# Substitutions in a minibinder against an ELYS-like domain-containing protein

The target was an ELYS-like domain-containing protein from Eurotiomycetidae.

Target sequence: MASWEEFDAIFYFNKNFTYDGKVIEQILSNRRALDNRLFADRLLELLGVQAVTKLYPPISNSDLRTLIRHIVSSELDAHQKQSLIYYILKDCRAPSDVAAQFARRCHLPEKYRLFIEGLWNLDRLEFKRAIEYLSEPSIIPTFPDEILYALTLSHLPRHDDSLVMAYYLTVNPPLTSEKAQRAFMETLCRASITEAFYFTRKHHEALRQAYLTQLIEFVHRTDAGQMRSRRAMELIGLPFDDQEEQWFEDALLRGSAKTLHGAKDTVMARRLATGKVAGLSAELESLDGKKIDGLNWDLLKQSMKPPLNSADRGQSQ

Starting binder sequence: SIFDDDDDGDFLASLVKLMIKTQGKEQVKEIIQTFFSDEQVESILKQLKKNGDDDYLEKLKEILKD

This is the structural model for those sequences.
């Protein structure tokens, strides 16, 4: 048995070490904040044991010894075991730097240390510091979708959309899960309606329709004001293909967005912008005569006559 | 309206820019003559000038010639 596999050698500084109750409470609170799953939990699942959340954080020296024994006796390779032990040593504050001393004794490759530092900071909700580690070029991305998803949790106090974008652009996570895609889609919508639109095109047709609908709903659920107006203008200017045109109108006239404020105004504005004004009569009859910068929808409805050609000008008010 | 009205003329100017980008001159002319008042057209021209959209301002002026 190598010396790094022996508990008393790992914890040479305090063989009776136990987690402080305040540290335990913080770890449990952070687990709840990260959708009930720490990155430590994801790592410990590699041990193949049931209910890893009962294993970490250990609440006594005996429980800590049991955790270390599970790691050491597992089928993981030596670097994986050392990485898990490094994580646990990061929880130890005194003497300072015990995790770094362990990594030096084991000759743990720097990429493993940087990765674990990143995950440990994620589990402490220190997202900026975590991304500084996890964006290092020497790291082969592990859990990239899960890391991106954690960054998107907008209810967390140190949440920052710019960190989501930085990680996405630097690491290029594959985004294979619908959960991660929807969360990232919402981040993109806040940053740029146009970027969110092109992200929808990266997916299979059923998901494209769902994400385009999500984009349309996001615009219409924006709080009233200039931001909503700018997002709506950007939306109606997007270069839809024929299928996306149909999905756009279906969502706003017949689908999930039909009851949202301004749904019909958005359709009308898009049709004017693209010259698709002929054949609108049946749907226009349901408009309430709202105004957009002095434009009277009732007057507009009366002026729309098929076919659109040298039709009479709207010369009077 | 989803296009909230604090931006006097800015919506209509933006809409006309989109029309010019997506449609031919004759079609844009027909839509403007059919659906926009002279007062709205004047407001659009003022807003394009205010925004520094000189290319679109010239294109719109050419479209509106008889």
């Amino acid at each position: 048995m190598a010396s790094w596999e022996e508990f008393d050698a790992i914890f040479y500084f305090n063989k009776n070490f136990t987690y402080d109750g305040k540290v335990i409470e913080q770890i449990l609170s952070n687990r709840r904040a990260l959708d009930n799953r720490l990155f430590a939990d994801r790592l410990l699942e590699l041990l193949g044991v049931q209910a890893v959340t009962k294993l970490y954080p250990p609440i006594s020296n005996s429980d800590l010894r049991t955790l270390i024994r599970h790691i050491v006796s597992s089928e993981l390779d030596a670097h994986q075991k050392q990485s898990l032990i490094y994580y646990i040593l990061k929880d130890c504050r005194a003497p300072s730097d015990v995790a770094a001393q362990f990594a030096r004794r084991c000759h743990l490759p720097e990429k493993y240390r940087l990765f674990i530092e990143g995950l440990w900071n994620l589990d402490r909700l220190e997202f900026k510091r975590a991304i500084e580690y996890l964006s290092e070029p020497s790291i082969i991305p592990t859990f990239p979708d899960e890391i991106l998803y954690a960054l998107t949790l907008s209810h967390l106090p140190r949440h920052d959309d710019s960190l989501v974008m930085a990680y996405y652009l630097t690491v290029n996570p594959p985004l294979t899960s619908e959960k991660a895609q929807r969360a990232f889609m919402e981040t993109l919508c806040r940053a740029s309606i146009t970027e969110a639109f092109y992200f929808t095109r990266k997916h299979h047709e059923a998901l494209r329709q769902a994400y385009l609908t999500q984009l349309i709903e996001f615009v219409h659920r924006t709080d009233a004001g200039q931001m909503r107006s700018r997002r709506a203008m950007e939306l109606i200017g997007l270069p839809f293909d024929d299928q996306e045109e149909q999905w756009f109108e279906d969502a706003l006239l017949r689908g999930s967005a039909k009851t949202l404020h301004g749904a019909k105004d958005t359709v009308m504005a898009r049709r004017l912008a693209t010259g698709k004004v002929a054949g609108l009569s049946a749907e226009l009859e349901s408009l309430d005569g709202k105004k957009i910068d002095g434009l009277n929808w009732d007057l507009l409805k009366q002026s729309m006559k098929p076919p659109l050609n040298s039709a009479d000008r709207g010369q009077s008010q | 309206s989803i296009f909230d009205d604090d931006d006097d003329g800015d919506f209509l100017a933006s809409l006309v820019k989109l029309m010019i980008k997506t449609q031919g001159k004759e079609q844009v002319k027909e839509i403007i003559q059919t659906f926009f008042s002279d007062e709205q057209v004047e407001s659009i021209l003022k807003q394009l000038k205010k925004n520094g959209d000189d290319d679109y301002l010239e294109k719109l002026k050419e479209i509106l010639k008889d």

All structures and binding changes reported here were predicted computationally, not observed experimentally.

## 1. Ile31→His

Ile31, in binder helix 2, only grazed target Leu272 and Gly275. Modelled in complex with the target, the His variant was seemingly no different as a binder, and the starting design remained the incumbent. His31 lay against target Gly275 and Val277, but this closer contact brought no evident benefit.

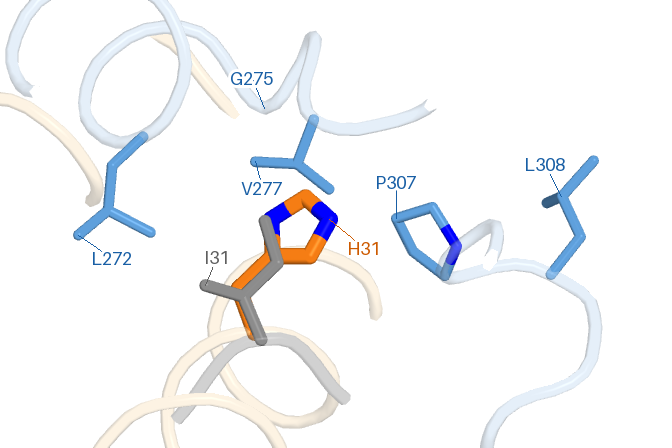
Ile31→His near target Leu272, Gly275 and Val277, with the old side chain gray, the new one orange and target residues blue. Here and below, any dashes link polar atoms that lie close in one sampled model; the text goes by what most predictions agree on, which may be fewer bonds.

## 2. Met19→Leu

Met19, in binder helix 1, rested against target Ala273. Substituting Leu gave a large loss of predicted affinity and was not retained. The variant could not be placed reliably on the target, so no contacts explained the loss. Branched leucine may have fitted poorly where slender, flexible methionine had lain.

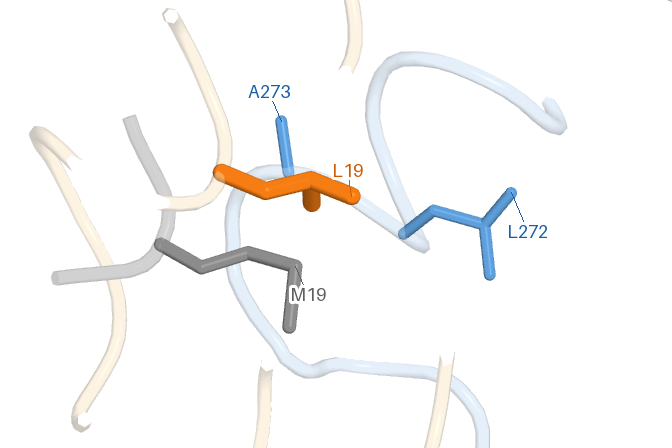
Met19→Leu beside target Leu272 and Ala273.

## 3. Phe35→Leu

Phe35, in binder helix 2, contacted target Leu300 and Met304. Carrying Leu here, the modelled complex appeared more stable, and this design became the incumbent.

The binder shifted on the target. Leu35 met target Leu272, Leu295, Asn296 and Leu300 and formed a main-chain hydrogen bond with Asn296, while binder Phe36 reached target Leu295. The smaller side chain probably let the helix end settle into this leucine-rich patch.

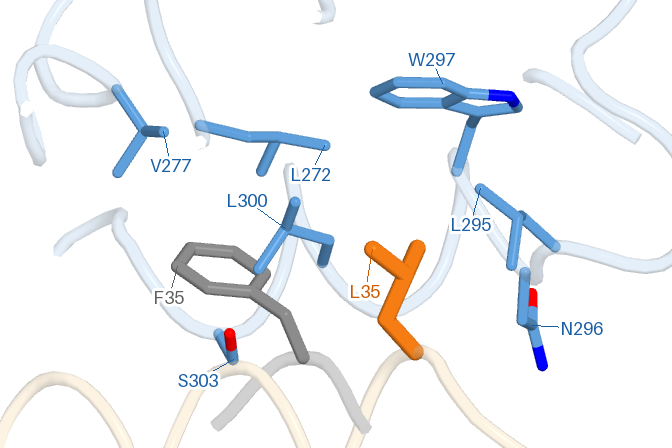
Phe35→Leu among target Leu272, Leu295, Asn296 and Leu300.

## 4. Asp6→Phe

Asp6, in the binder's N-terminal loop, made only marginal contact with target Gln226. Against the target, the Phe form was predicted to perform better than the incumbent and replaced it.

Phe6 lay across target Ser229, Arg230 and Met233. Binder Asp5 gained a hydrogen bond from its backbone to target Ser229, although binder Phe3 lost contact with target Thr266. The gain plausibly came from exchanging a little-used carboxylate for a ring that covered nonpolar surface around the methionine.

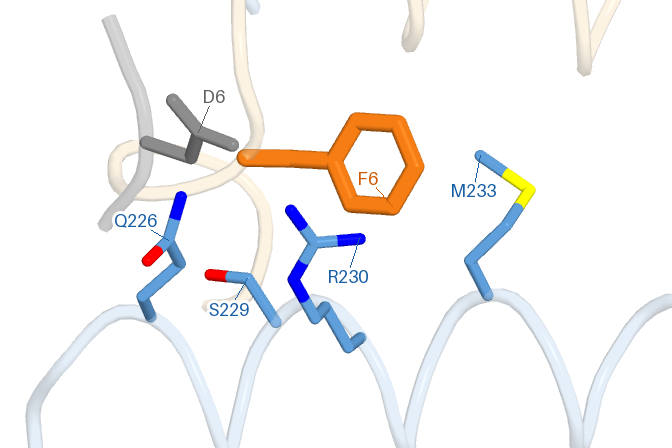
Asp6→Phe near target Gln226, Ser229, Arg230 and Met233.

## 5. Gln23→Glu

Gln23, in the loop after binder helix 1, hydrogen-bonded to the backbone of target Leu272 and Ala273 and touched Thr274 and Gly275. Incorporating Glu reduced predicted affinity, so Gln was kept.

Glu23 still touched Thr274 and Gly275 but bonded to the Gly275 backbone instead, and binder Ser1 and Phe3 lost contact with target Ile292. A glutamine amide can donate hydrogen bonds to the exposed carbonyls at a helix end, whereas a carboxylate cannot, which probably accounted for the loss.

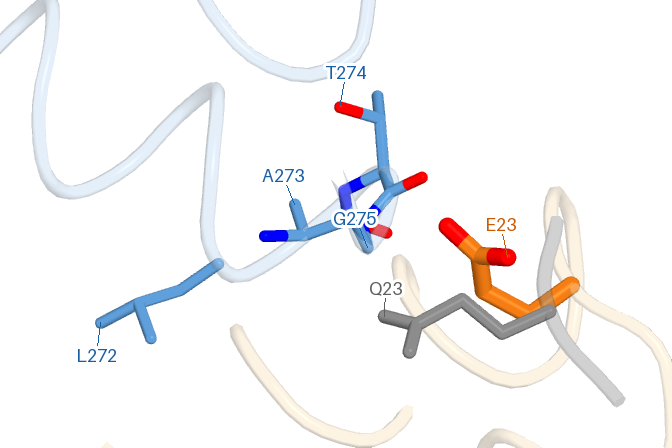
Gln23→Glu beside target Leu272, Ala273, Thr274 and Gly275.

## 6. Met19→Ile

Binder Met19 lay against target Ala273 in the incumbent. Of the incumbent and the Ile variant, the better predicted binder was the incumbent, which was retained.

Ile19 merely brushed target Leu272 and Ala273. Binder Leu15 lost contact with Ala273, and binder Gln23 traded its bond to the Leu272 backbone for one to that of target Thr274. Together with the Leu result, this suggested that methionine's long, unbranched shape mattered more than hydrophobicity alone.

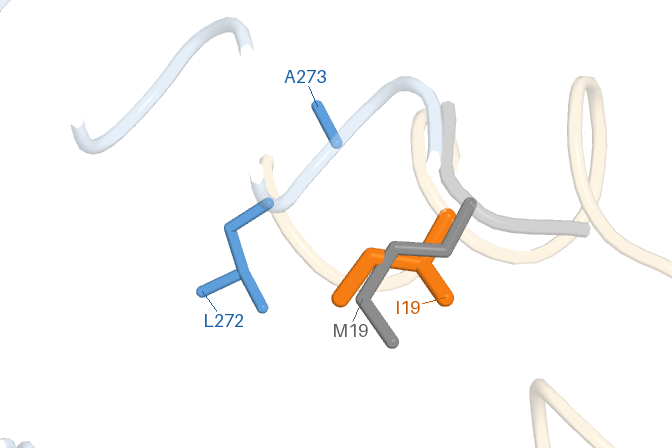
Met19→Ile beside target Leu272 and Ala273.

## 7. Ile2→Val

Ile2, in the binder's N-terminal loop, contacted target His220, Arg228 and Ala232, and its backbone hydrogen-bonded to Ser229. The Val variant was seemingly a stronger binder in the model and became the incumbent.

Val2 preserved all these interactions. Binder Asp5 gained a salt bridge with target Arg228, and binder Ser1 gained contact with target Asp265 and a backbone hydrogen bond to His261, although Ser1 and Phe3 left target Ile292. Trimming the side chain may have let the loop seat more favorably.

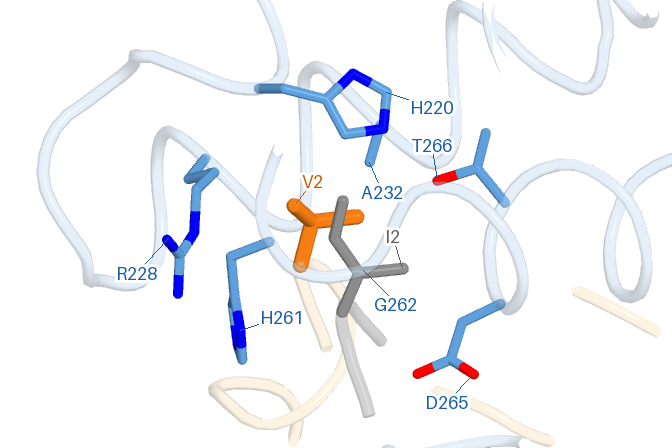
Ile2→Val among target His220, Arg228, Ala232, His261 and Asp265.

## 8. Phe3→Glu

Phe3, in the same binder loop, occupied a site formed by target Ala232, Met233, Ile236 and Ala269. Substituting Glu caused a steep fall in predicted affinity, and the incumbent stood. No dependable binding arrangement emerged. Removing the ring and introducing a charge at this nonpolar site were probably both costly.

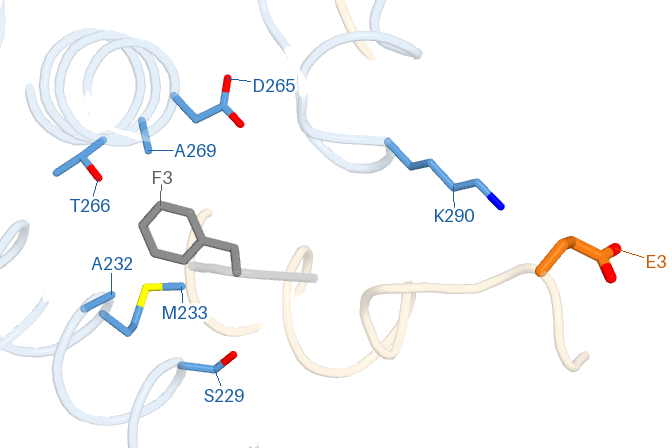
Phe3→Glu, overlaid on the incumbent's pose, near target Ala232, Met233, Asp265 and Ala269.

## 9. Phe3→Val

This design put a small hydrophobic residue in place of the binder ring contacting target Ala232, Met233, Ile236 and Ala269. Carrying Val3, the modelled complex appeared far less stable than the incumbent and was set aside. The binder's position was uncertain, but valine was presumably too short to span the site.

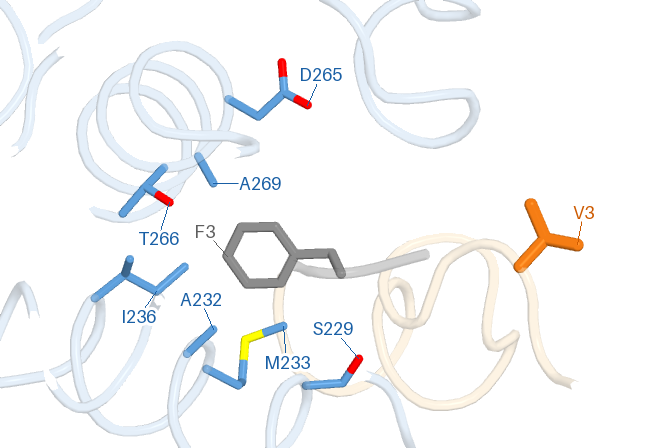
Phe3→Val, overlaid on the incumbent's pose, near target Ala232, Met233, Ile236 and Ala269.

## 10. Phe3→Leu

Leucine offered a larger aliphatic replacement for binder Phe3 at the target site around Met233 and Ile236. The Leu form was predicted to perform much worse than the incumbent and was not carried forward.

Leu3 lost the ring's contacts and instead met target Asp265 and Ile292, while the backbone of binder Val2 lost its hydrogen bond to target Ser229. The site apparently required the size or flatness of the ring, which may also have held the loop in place.

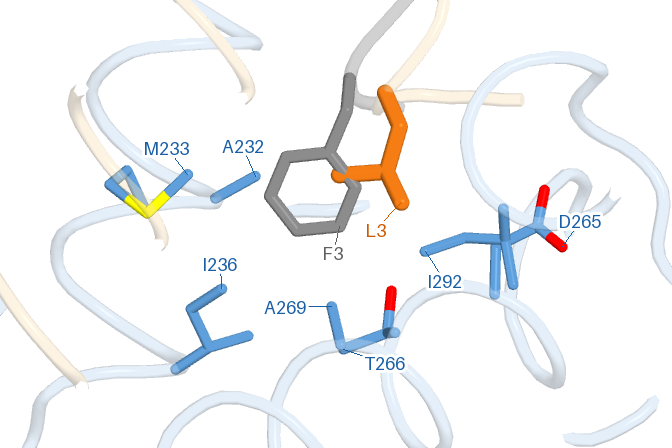
Phe3→Leu near target Ala232, Met233, Ile236, Asp265 and Ile292.

## 11. Leu15→Asn

Leu15, in binder helix 1, sat against target Leu272 and Ala273. Incorporating Asn lowered predicted affinity, leaving the incumbent unchanged.

Asn15 kept both contacts and added hydrogen bonds to the backbone of target Ala269 and Ala273. However, binder Asp8 lost its salt bridge with target Lys291 and approached the like-charged target Asp293, and binder Phe11 also left Lys291. The new bonds probably did not repay these losses or the cost of stripping water from an amide.

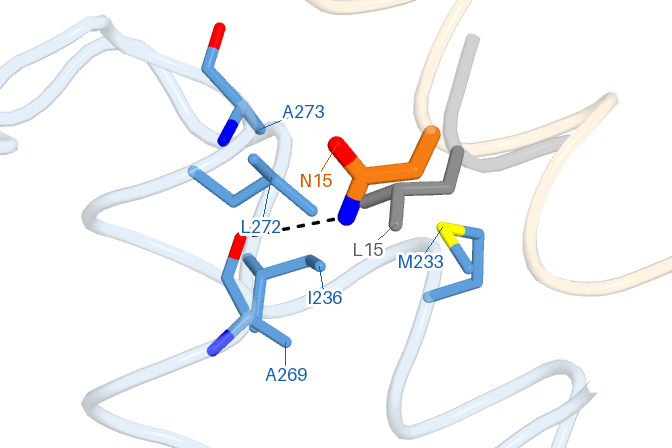
Leu15→Asn near target Ala269, Leu272 and Ala273.

## 12. Asp5→Arg

Asp5, in the binder's N-terminal loop, formed a salt bridge with target Arg228 and hydrogen bonds to the Gly225 backbone and, through its own backbone, to Ser229. Between the incumbent and the Arg variant, the predictions strongly favored the incumbent, which stayed.

Arg5 touched target Gly225 and Gln226 and kept the Ser229 bond, but lost the salt bridge and the Gly225 bond. The bridge between binder Asp8 and target Lys291 also disappeared. Losing the negative charge beside Arg228 was the likely cause, perhaps compounded by repulsion.

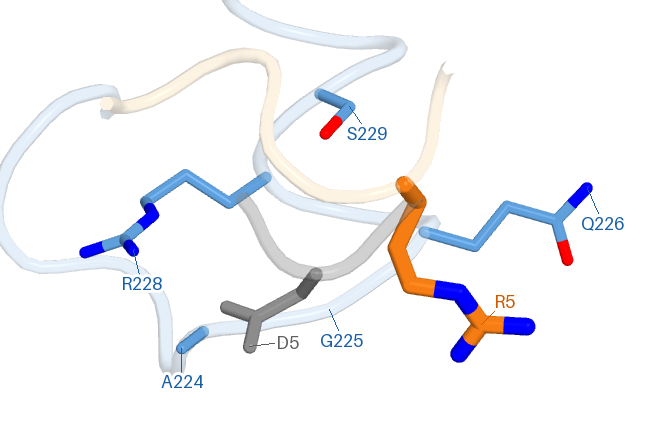
Asp5→Arg near target Gly225, Gln226, Arg228 and Ser229.

## 13. Phe3→Lys

This substitution gave the binder a long, positively charged side chain where Phe3 had contacted target Ala232, Met233, Ile236 and Ala269. The Lys variant was seemingly a far weaker binder in the model and was not adopted. Its placement was unresolved. Like the other replacements, lysine lacked the broad nonpolar face that this site appeared to need.

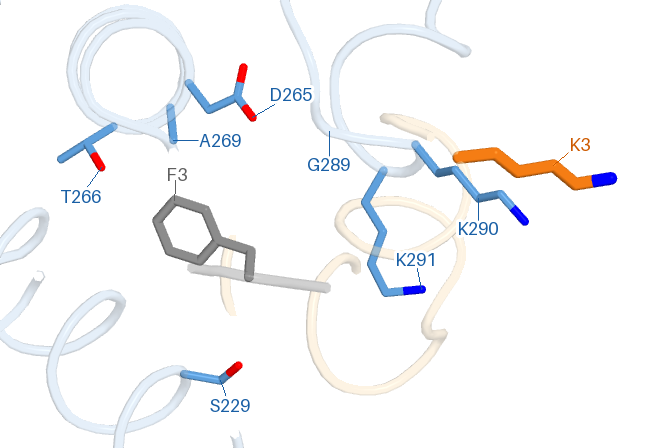
Phe3→Lys, overlaid on the incumbent's pose, near target Asp265, Thr266, Ala269 and Lys290.

## 14. Asp5→Thr

A neutral polar residue replaced binder Asp5, which had engaged target Gly225, Arg228 and Ser229. The result was a large loss of predicted affinity, and Asp was kept.

Thr5 hydrogen-bonded to Ser229 and the Gly225 backbone but could not form the salt bridge. Binder Val2 lost contact with target His220, and binder Leu35 lost its main-chain bond to target Asn296. Because both Arg and Thr fared poorly, the charge pair with Arg228 was probably the essential feature.

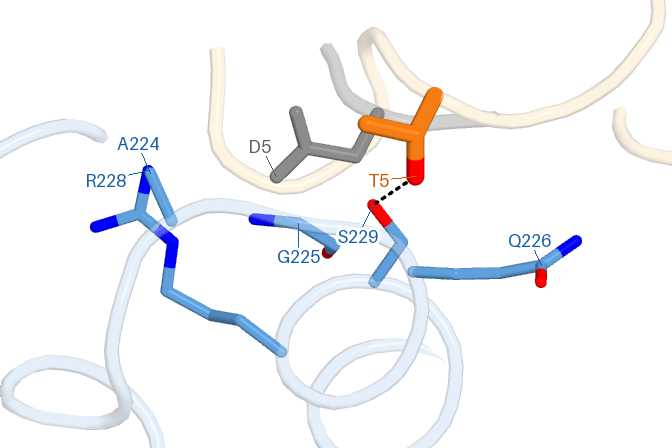
Asp5→Thr near target Gly225, Gln226, Arg228 and Ser229.

## What the predictions favored

The best design overall was design 7, combining Phe35→Leu, Asp6→Phe and Ile2→Val. It was predicted to bind far better than the starting design, with a confidently modelled interface.

Final binder sequence: SVFDDFDDGDFLASLVKLMIKTQGKEQVKEIIQTLFSDEQVESILKQLKKNGDDDYLEKLKEILKD

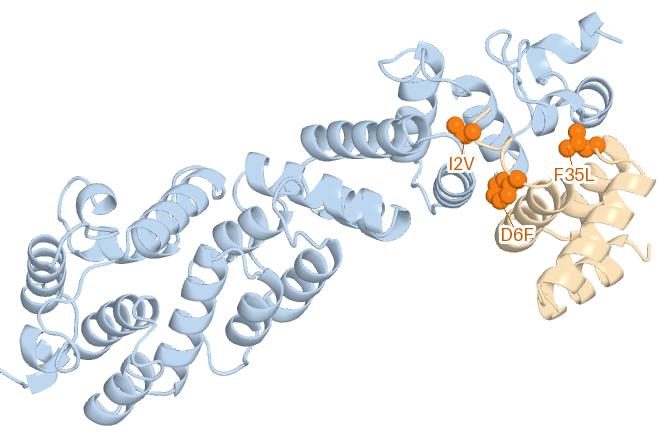
The final complex, with the target pale blue, the binder pale orange and side chains differing from the start as orange spheres.

In the binder's N-terminal loop, the predictions favored compact Val2 beside target His220, Arg228 and Ala232, and aromatic Phe3 against Ala232, Met233, Ile236 and Ala269. They also favored acidic Asp5 paired with target Arg228, and Phe6 over target Ser229 and Met233.

Farther along the binder, they favored hydrophobic Leu15 and unbranched Met19 at target Ala273, the Gln23 amide at the Leu272 and Ala273 backbone, and Leu35 among target Leu272, Leu295 and Leu300. Binder Asp8, Phe11, Leu18 and Thr22 also contacted the target but were not varied, while position 31 tolerated His.

The changes to avoid, by these predictions, were charged or aliphatic residues at binder position 3, loss of the acid at 5, a polar residue at 15, branching at 19 and a carboxylate at 23.